Changing a minibinder against a bacterial metallophosphoesterase

The binder covers a patch of loops and short helical stretches on its target, a bacterial TIGR00282 family metallophosphoesterase. This surface mixes leucines and aromatic rings with exposed backbone and charged side chains.

Target sequence: MHILFIGDLVGSDGRKILKARLPEMKKNWQIDVCIANAENAAAGLGLTASLAREIKACGVDLLTMGNHTWSKYELLQSASDISYLVRPANVPVSWPGQGYAVINHPAGRLLVINLLGRVFMDQADDPFATVDQLLNRLKKEQAVKLVVVDFHAEATSEKNAMAWFLDGRVTLLAGTHTHIQTADERILERGTAFITDVGMTGPVDGVIGMEKQSSLRRFVDRLPAPYEVARGRSALCAVYVEADPATGQAVRIERIRIDE

Starting minibinder, 80 residues: MPPTKEEIKEFLKEYKKSLIELEKEYLKKHGDSKIFLEPFEIVEFLESRLENLYEDDYEDFLEYAKMVAKGIDYYIRLQQ

Predicted structure:
């Protein structure tokens, strides 16, 4: 199974580079399943149903998310109508949608789980307990060996702890959220592929995807400023994994960055 | 035709008016209106975000704002 995980899509420029480059990437790596974090796709705010369909039409099979103050209001409109959208698993169970999905592909069945970190982030339930309970239940119920986890988290220590906690239990732990691709991709001792952060797909001439002047007003002047998405030259950040569908183990991981 | 900044400002203004009216009705029925604090903060955030938004993001922004407004309305209705 050839898996491509696209880092956090940021605004219309992120969607533009994805559309331009994904077809060739899927051909070159013989991609079976493509997953993308879509948290910031709509003007850096979130995701709409129409934009989810646009991203899917580019060749993405499943969308993962993050969390914002407005997330529950977004999910009340998006999650009921979009079967290929996964929201974090470690939020209240009363929230719409699910924290996992299963992709059926001729090359194998793939479970995808989305989680939020807790260190230097707003409230979520325990991600370690949540993923442990999900894996213990779902691997048998869904007859799956291939598992991808999007761990949307700030702290590199929490991401690395999660990687060792999941080693041998999942195919890929893909860290997201920080928008900075890390150069630490590896296969762990028991066969789990890991990268601390996949990075972002979007405009690079900003402050982790955000407009420079507004960001400097907040950091340097310490004055209120709107959060605005940067514009212009973009990069596509991703990770490629080749996995054995019979064992669920990763056999190859590759960090991908495509600059415009 | 993509929306203008003024059309988006008008949408947010009219939505804020509708929230004020819903809050008044809710307060009369329930005796408090704490569930409206977050909705008003979200609308104010969207107003602030629009100020320096690039024109080619206006369509995506308005669609997202409308979707969030529908989600807020649905949530408030569930609390009735």
């Amino acid at each position: 199974m050839h898996i491509l995980f696209i880092g956090d899509l940021v605004g219309s420029d992120g969607r533009k580079i994805l559309k331009a480059r994904l077809p060739e990437m899927k051909k070159n790596w013989q991609i079976d399943v493509c997953i993308a974090n879509a948290e910031n796709a709509a003007a850096g705010l979130g995701l709409t149903a129409s934009l989810a369909r646009e991203i899917k039409a580019c060749g993405v099979d499943l969308l993962t998310m993050g969390n914002h103050t407005w997330s529950k209001y977004e999910l009340l409109q998006s999650a009921s109508d979009i079967s290929y959208l996964v929201r974090p698993a470690n939020v209240p169970v009363s929230w719409p949608g699910q924290g996992y999905a299963v992709i059926n592909h001729p090359a194998g069945r793939l479970l995808v789980i989305n989680l939020l970190g807790r260190v230097f982030m707003d409230q979520a339930d325990d991600p370690f307990a949540t993923v442990d309970q999900l894996l213990n239940r779902l691997k048998k119920e869904q007859a799956v060996k291939l598992v991808v986890v999007d761990f949307h988290a700030e702290a590199t220590s929490e991401k690395n702890a999660m990687a060792w906690f999941l080693d041998g239990r999942v195919t890929l732990l893909a860290g997201t959220h920080t928008h900075i691709q890390t150069a630490d991709e590896r296969i762990l001792e028991r066969g789990t592929a890991f990268i601390t952060d996949v990075g972002m797909t979007g405009p690079v001439d900003g402050v982790i995807g955000m407009e420079k002047q507004s960001s400097l007003r907040r950091f340097v002047d310490r004055l209120p400023a709107p959060y605005e998405v940067a514009r212009g030259r973009s990069a596509l950040c991703a990770v490629y994994v080749e996995a054995d569908p019979a064992t669920g183990q990763a056999v190859r991981i590759e960090r991908i960055r495509i600059d415009e | 035709m993509p929306p203008t900044k003024e059309e988006i400002k008008e949408f947010l203004k009219e939505y804020k008016k509708s929230l004020i009216e819903l809050e008044k009705e809710y307060l009369k029925k329930h005796g408090d209106s704490k569930i409206f604090l977050e909705p008003f903060e979200i609308v104010e955030f969207l107003e602030s975000r629009l100020e320096n938004l690039y024109e080619d993001d206006y369509e995506d922004f308005l669609e997202y704002a409308k979707m969030v407004a529908k989600g807020i309305d649905y949530y408030i209705r569930l609390q009735q």

The binder meets this patch mainly through its second and third helices. Each mutant is made from the template, meaning the best design so far, and is compared with it. All structures and shifts in binding described here are computed, not measured.

What does Y64H, in the third helix, do?

Prediction: Binding is expected to diminish sharply. Binder Tyr64 nestles among target Ala42 and Leu45 through Thr48, and hydrogen bonds to Trp70, Glu74 and the Leu45 backbone. The smaller histidine probably cannot span this site, though the mutant has no reliable bound structure to confirm that.

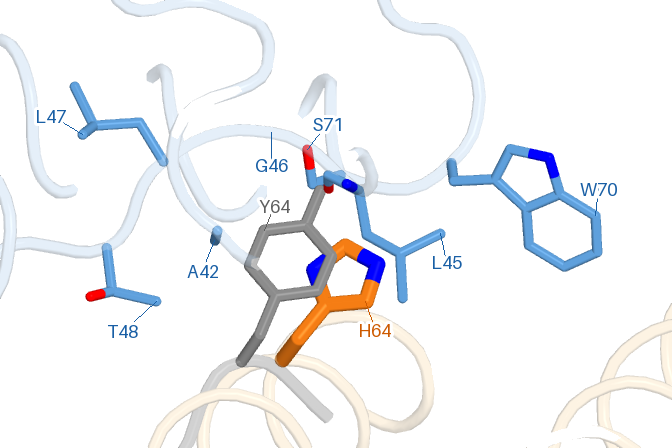
Y64H, with the old side chain in gray, the new one in orange, and target residues including Leu45 and Trp70 in blue. Only one of the repeated predictions is pictured each time, with dashes for its possible hydrogen bonds; some don't hold up in repeat predictions, and the text doesn't count them.

How does R49Y, in the second helix, fare?

Prediction: It scores above the template and replaces it. Like the arginine, tyrosine lies against target Leu45, Tyr227 and Glu228 and hydrogen bonds to the Ala43 backbone, but the bond to the Tyr227 backbone goes. Elsewhere, binder Ile42 gains contact with target Thr69, and binder Tyr64 loses its backbone bond. A rigid ring may cover this surface better than a flexible, charged chain.

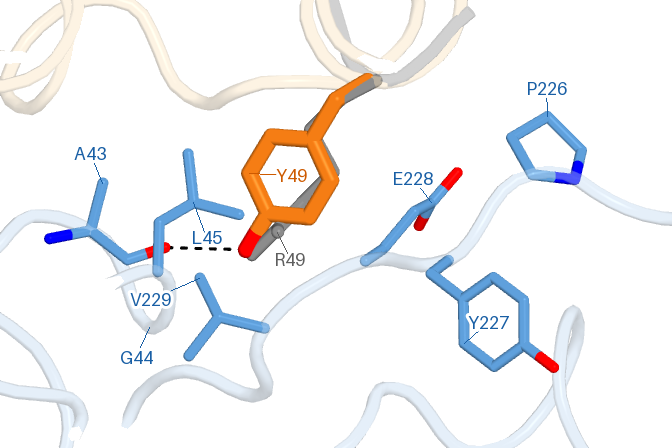
R49Y beside target Ala43, Leu45, Tyr227 and Glu228.

What follows from V68Y in the third helix?

Prediction: Modelled affinity is lower. Valine only grazes target Trp70 and Tyr73, whereas tyrosine presses against both. However, binder Glu38 and Ile42 lose contact with target Thr69, and binder Tyr64 loses its hydrogen bond to target Trp70, suggesting that the large ring displaces its neighbors.

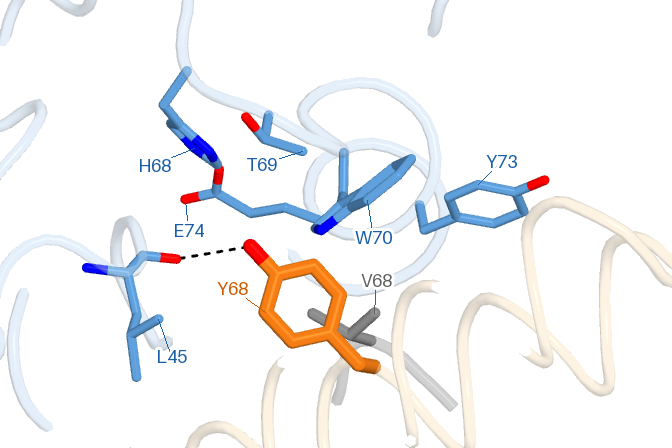
V68Y beside target Thr69, Trp70 and Tyr73.

What about E38P in the second helix?

Prediction: The change is expected to destabilize the complex greatly. Binder Glu38 touches target Thr69, forms a salt bridge with Lys72 and hydrogen bonds to Tyr73. The mutant's placement is uncertain, but proline can make neither polar interaction and may distort the helix.

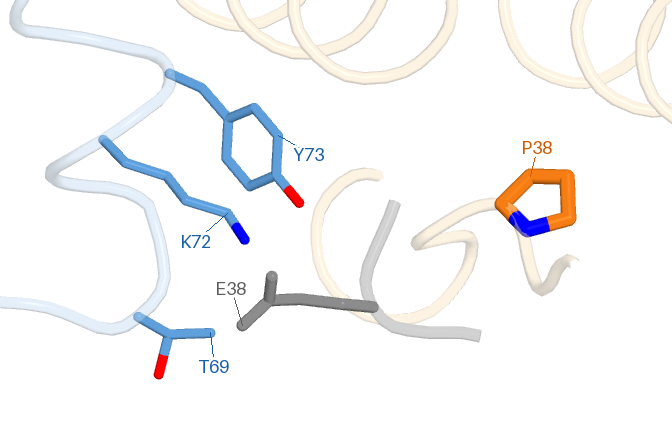
E38P laid onto the template's pose, near target Thr69, Lys72 and Tyr73.

How do E63D and Y74Q act together in the third helix?

Prediction: The pair boosts computed binding, and both changes are kept. Binder Glu63 touches target Thr48 and hydrogen bonds to Ser50, while the shorter aspartate scarcely reaches Thr48. Binder Gln74 preserves the tyrosine's contact with target Leu76 and adds a hydrogen bond to Gln77. That bond may help, but neither change is tested alone.

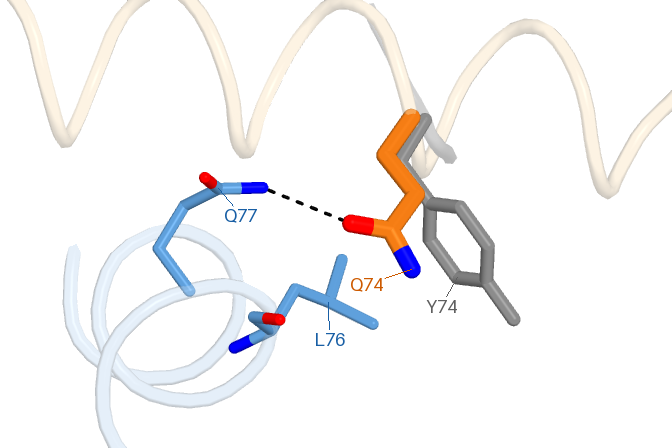
Y74Q beside target Leu76 and Gln77.

What does Y64H do on this updated template?

Prediction: It scores far below the template, with no dependable bound structure. Binder Tyr64 still hydrogen bonds to target Trp70 and Glu74 here, and histidine is presumably too short to do the same.

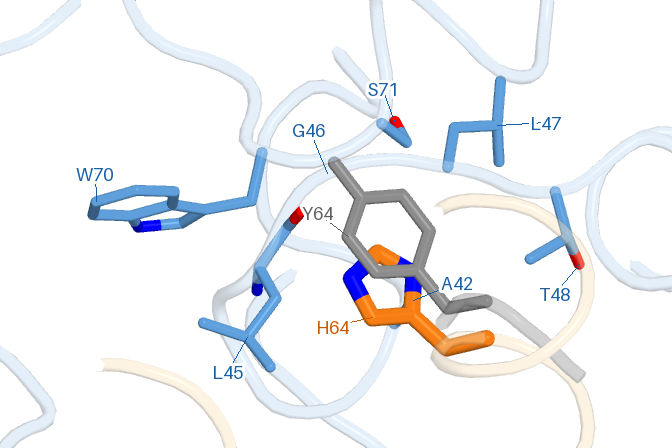
Y64H among target Ala42, Leu45, Thr48 and Trp70.

What happens when E38Y is paired with the third-helix change M67Q?

Prediction: The mutant is expected to bind worse. Binder Tyr38 only brushes target Tyr73, giving up the glutamate's salt bridge and hydrogen bond. Binder Gln67 keeps methionine's contacts with target Thr48 and Gln77 and bonds to the backbone of Leu47, Ala49 and Glu74. Binder Asp63 also gains hydrogen bonds. The losses at position 38 may outweigh these gains, although burying a polar glutamine could carry its own cost.

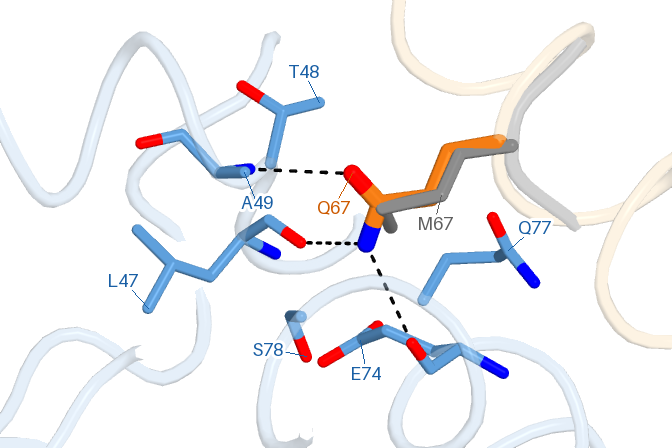
M67Q among target Leu47, Thr48, Ala49, Glu74 and Gln77.

How does the combination of F45L and D60Y fare?

Prediction: Computed affinity is far lower, and the new contacts cannot be assigned. Binder Phe45, in the second helix, rests against target Leu45, Trp70 and Tyr227. Binder Asp60, in the third, pairs with target Arg15. Losing the broad ring, the negative charge or both could be responsible.

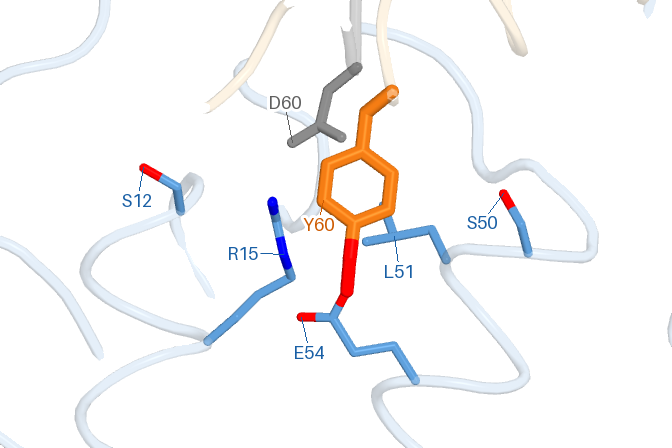
D60Y near target Ser12, Arg15 and Leu51.

What comes of S48Y in the second helix with Y75N in the third?

Prediction: Together they strongly destabilize the modelled complex, leaving its arrangement unclear. Binder Ser48 hardly meets target Pro226, while binder Tyr75 covers target Lys72, Tyr73 and Leu76. Asparagine may leave that surface bare, or the new tyrosine may crowd the interface.

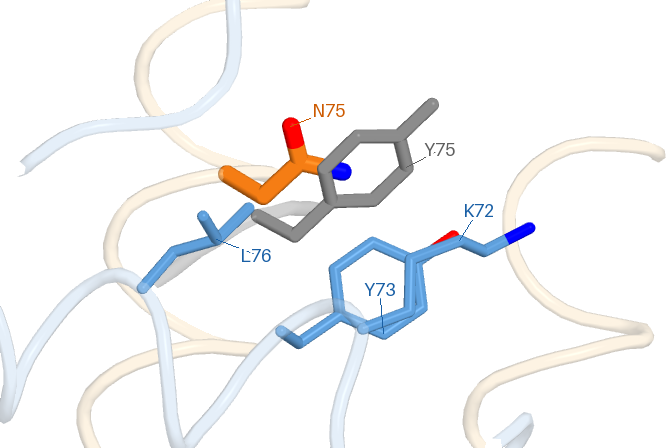
Y75N beside target Lys72, Tyr73 and Leu76.

What is the effect of G71D in the third helix?

Prediction: The mutant is predicted to bind much worse and cannot be placed reliably. Binder Gly71 makes only glancing contact with target Tyr73, Leu76 and Gln77. Its lack of a side chain may let the helix approach closely, whereas aspartate would add bulk and charge to a narrow gap.

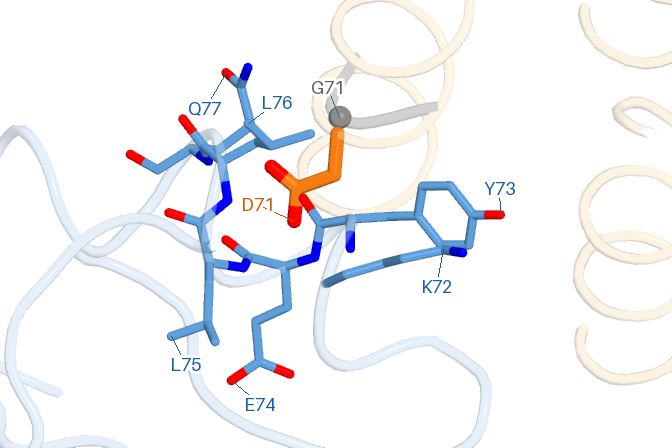
G71D laid onto the template's pose, near target Tyr73, Leu76 and Gln77.

What do L46F and V68I do together?

Prediction: They are expected to stabilize the complex, and both enter the template. Binder position 46, in the second helix, only skims target Leu45 with either side chain. Binder Ile68 settles against target Trp70, Tyr73 and Glu74, reaching further than valine. It plausibly fills the space without tyrosine's disruptive bulk, though the credit cannot be divided between the changes.

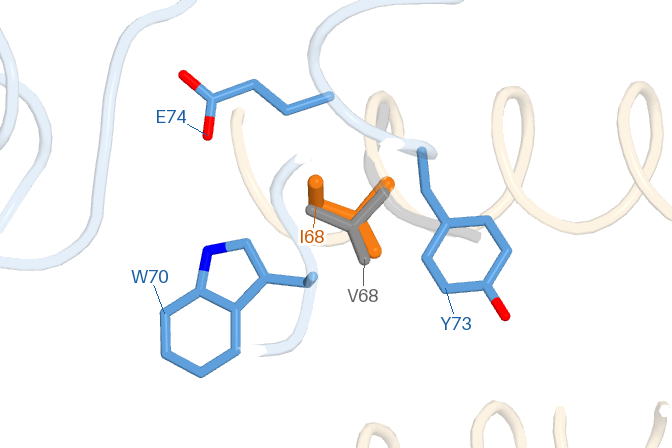
V68I beside target Trp70, Tyr73 and Glu74.

What if L22Q, in the first helix, accompanies the reversal F46L?

Prediction: This mutant scores below the template. Binder position 22 has no lasting contact with the target before or after, and position 46 stays marginal, so the contacts do not explain the result. Packing within the binder may be involved.

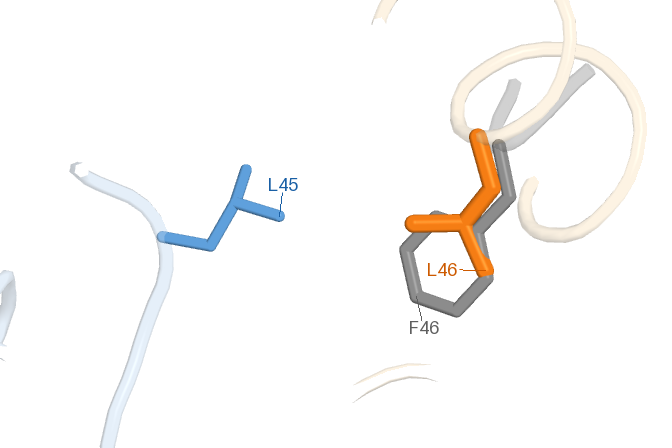
F46L near target Leu45.

How do E38Q and I72L affect the complex?

Prediction: Modelled binding diminishes greatly, with no trustworthy bound structure. Glutamine keeps the shape of binder Glu38 but lacks the charge that pairs with target Lys72. Binder Ile72, in the third helix, leans on target Tyr73, where leucine's different branching may fit poorly. Either change could contribute.

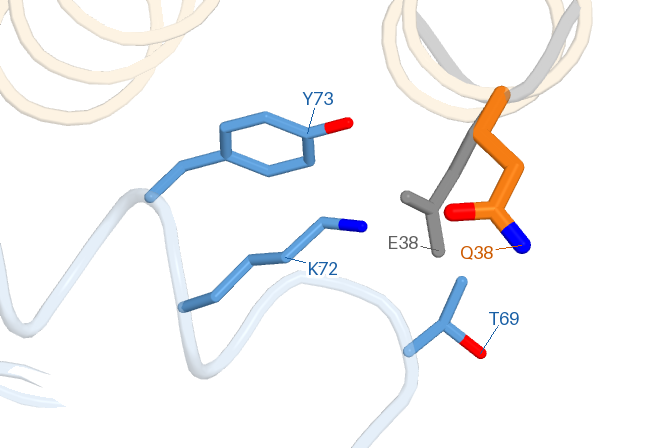
E38Q laid onto the template's pose, near target Thr69, Lys72 and Tyr73.

What does Y64H do with binder Phe46 and Ile68 in place?

Prediction: Once more it scores far below the template and has no clear placement. The added packing nearby apparently cannot make up for the tyrosine's reach and hydrogen bonds.

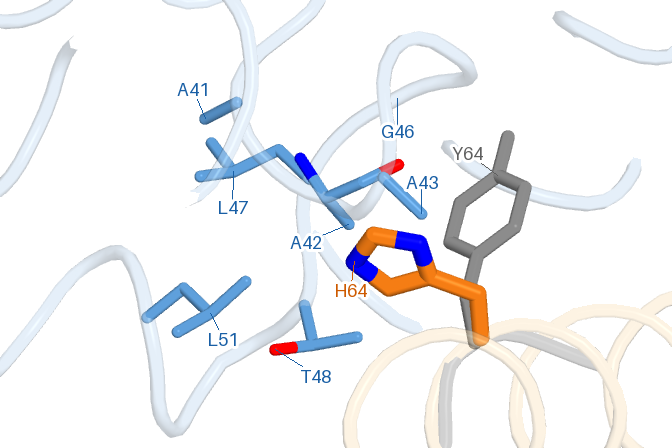
Y64H laid onto the template's pose, near target Ala42, Gly46 and Thr48.

How about D60E together with Y64F?

Prediction: Expected affinity is much lower, and the bound arrangement is uncertain. Phenylalanine retains the ring of binder Tyr64 but lacks the hydroxyl for bonding to target Trp70 and Glu74. Glutamate retains the charge facing target Arg15 but is longer. The missing hydroxyl is a plausible cause, though it is not tested separately.

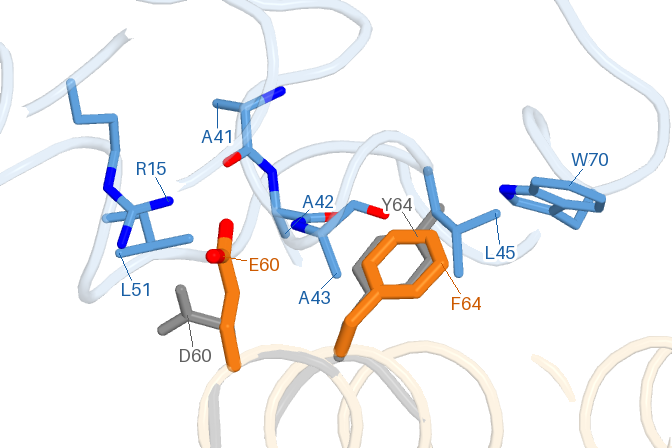
Y64F and D60E laid onto the template's pose, near target Arg15, Leu45 and Trp70.

What results from F61L in the third helix?

Prediction: The change is predicted to destabilize the complex severely. Binder Phe61 sits against target Leu45. The mutant's contacts are unresolved, but leucine is also hydrophobic, so the ring's size or flat shape probably matters, at the interface or within the binder.

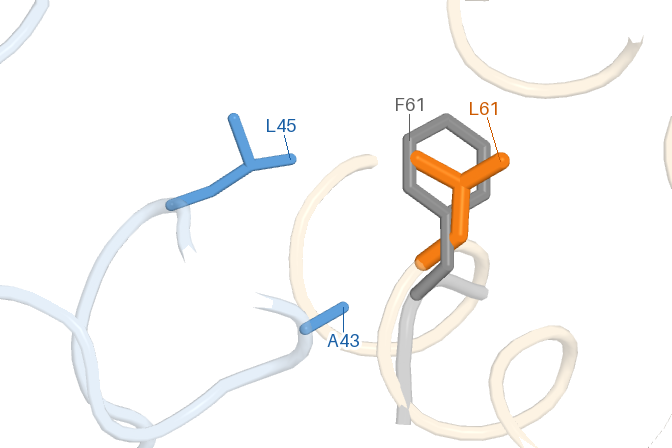
F61L laid onto the template's pose, near target Ala43 and Leu45.

How does D57E, early in the third helix, fare?

Prediction: It is expected to bind far worse, without a well-defined position on the target. Binder Asp57 hydrogen bonds to target Ser12 and forms a salt bridge with Arg231. Glutamate has the same charge, so its extra length likely spoils that geometry.

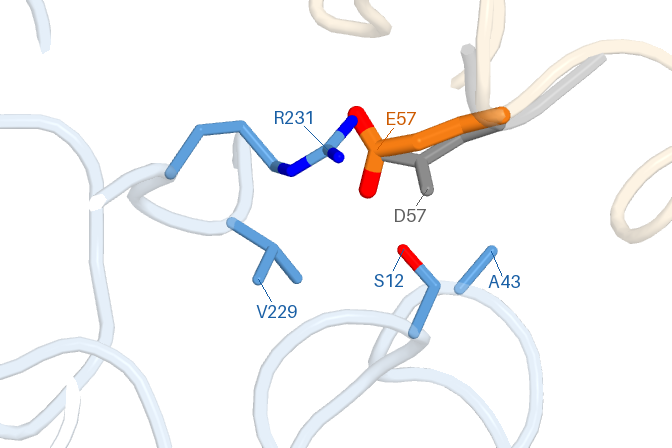
D57E laid onto the template's pose, near target Ser12 and Arg231.

The best design carries L46F, R49Y, E63D, V68I and Y74Q. It scores far above the starting minibinder, and its interface is predicted with confidence.

Final sequence: MPPTKEEIKEFLKEYKKSLIELEKEYLKKHGDSKIFLEPFEIVEFFESYLENLYEDDYEDFLDYAKMIAKGIDQYIRLQQ

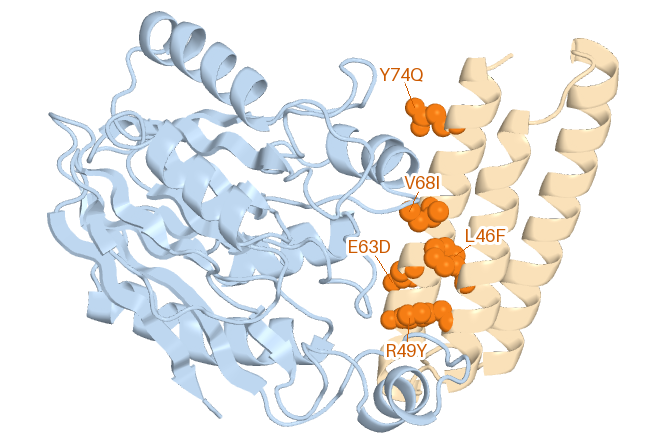
The whole final complex, with the target in pale blue, the binder in pale orange and side chains that differ from the start as orange spheres.

The predictions favor a binder that surrounds target Leu45 with aromatic rings: Phe45, Tyr49, Phe61 and Tyr64, the last also hydrogen bonding to target Trp70 and Glu74. Against target Tyr73, they favor isoleucines at binder positions 42, 68 and 72 and a tyrosine at 75, with glycine at 71. Acidic residues flank this core: binder Glu38 faces target Lys72, binder Asp56 and Asp57 face target Arg231, and binder Asp60 faces target Arg15. At the edge, binder Gln74 offers a hydrogen bond to target Gln77.

The evidence is most direct for binder Glu38, Tyr49, Asp57, Phe61, Tyr64 and Gly71, while the other preferences rest largely on paired changes or contacts alone. The predictions argue against shrinking the central rings, removing or lengthening the acidic side chains in salt bridges, putting a large ring at binder position 68, or placing aspartate at 71.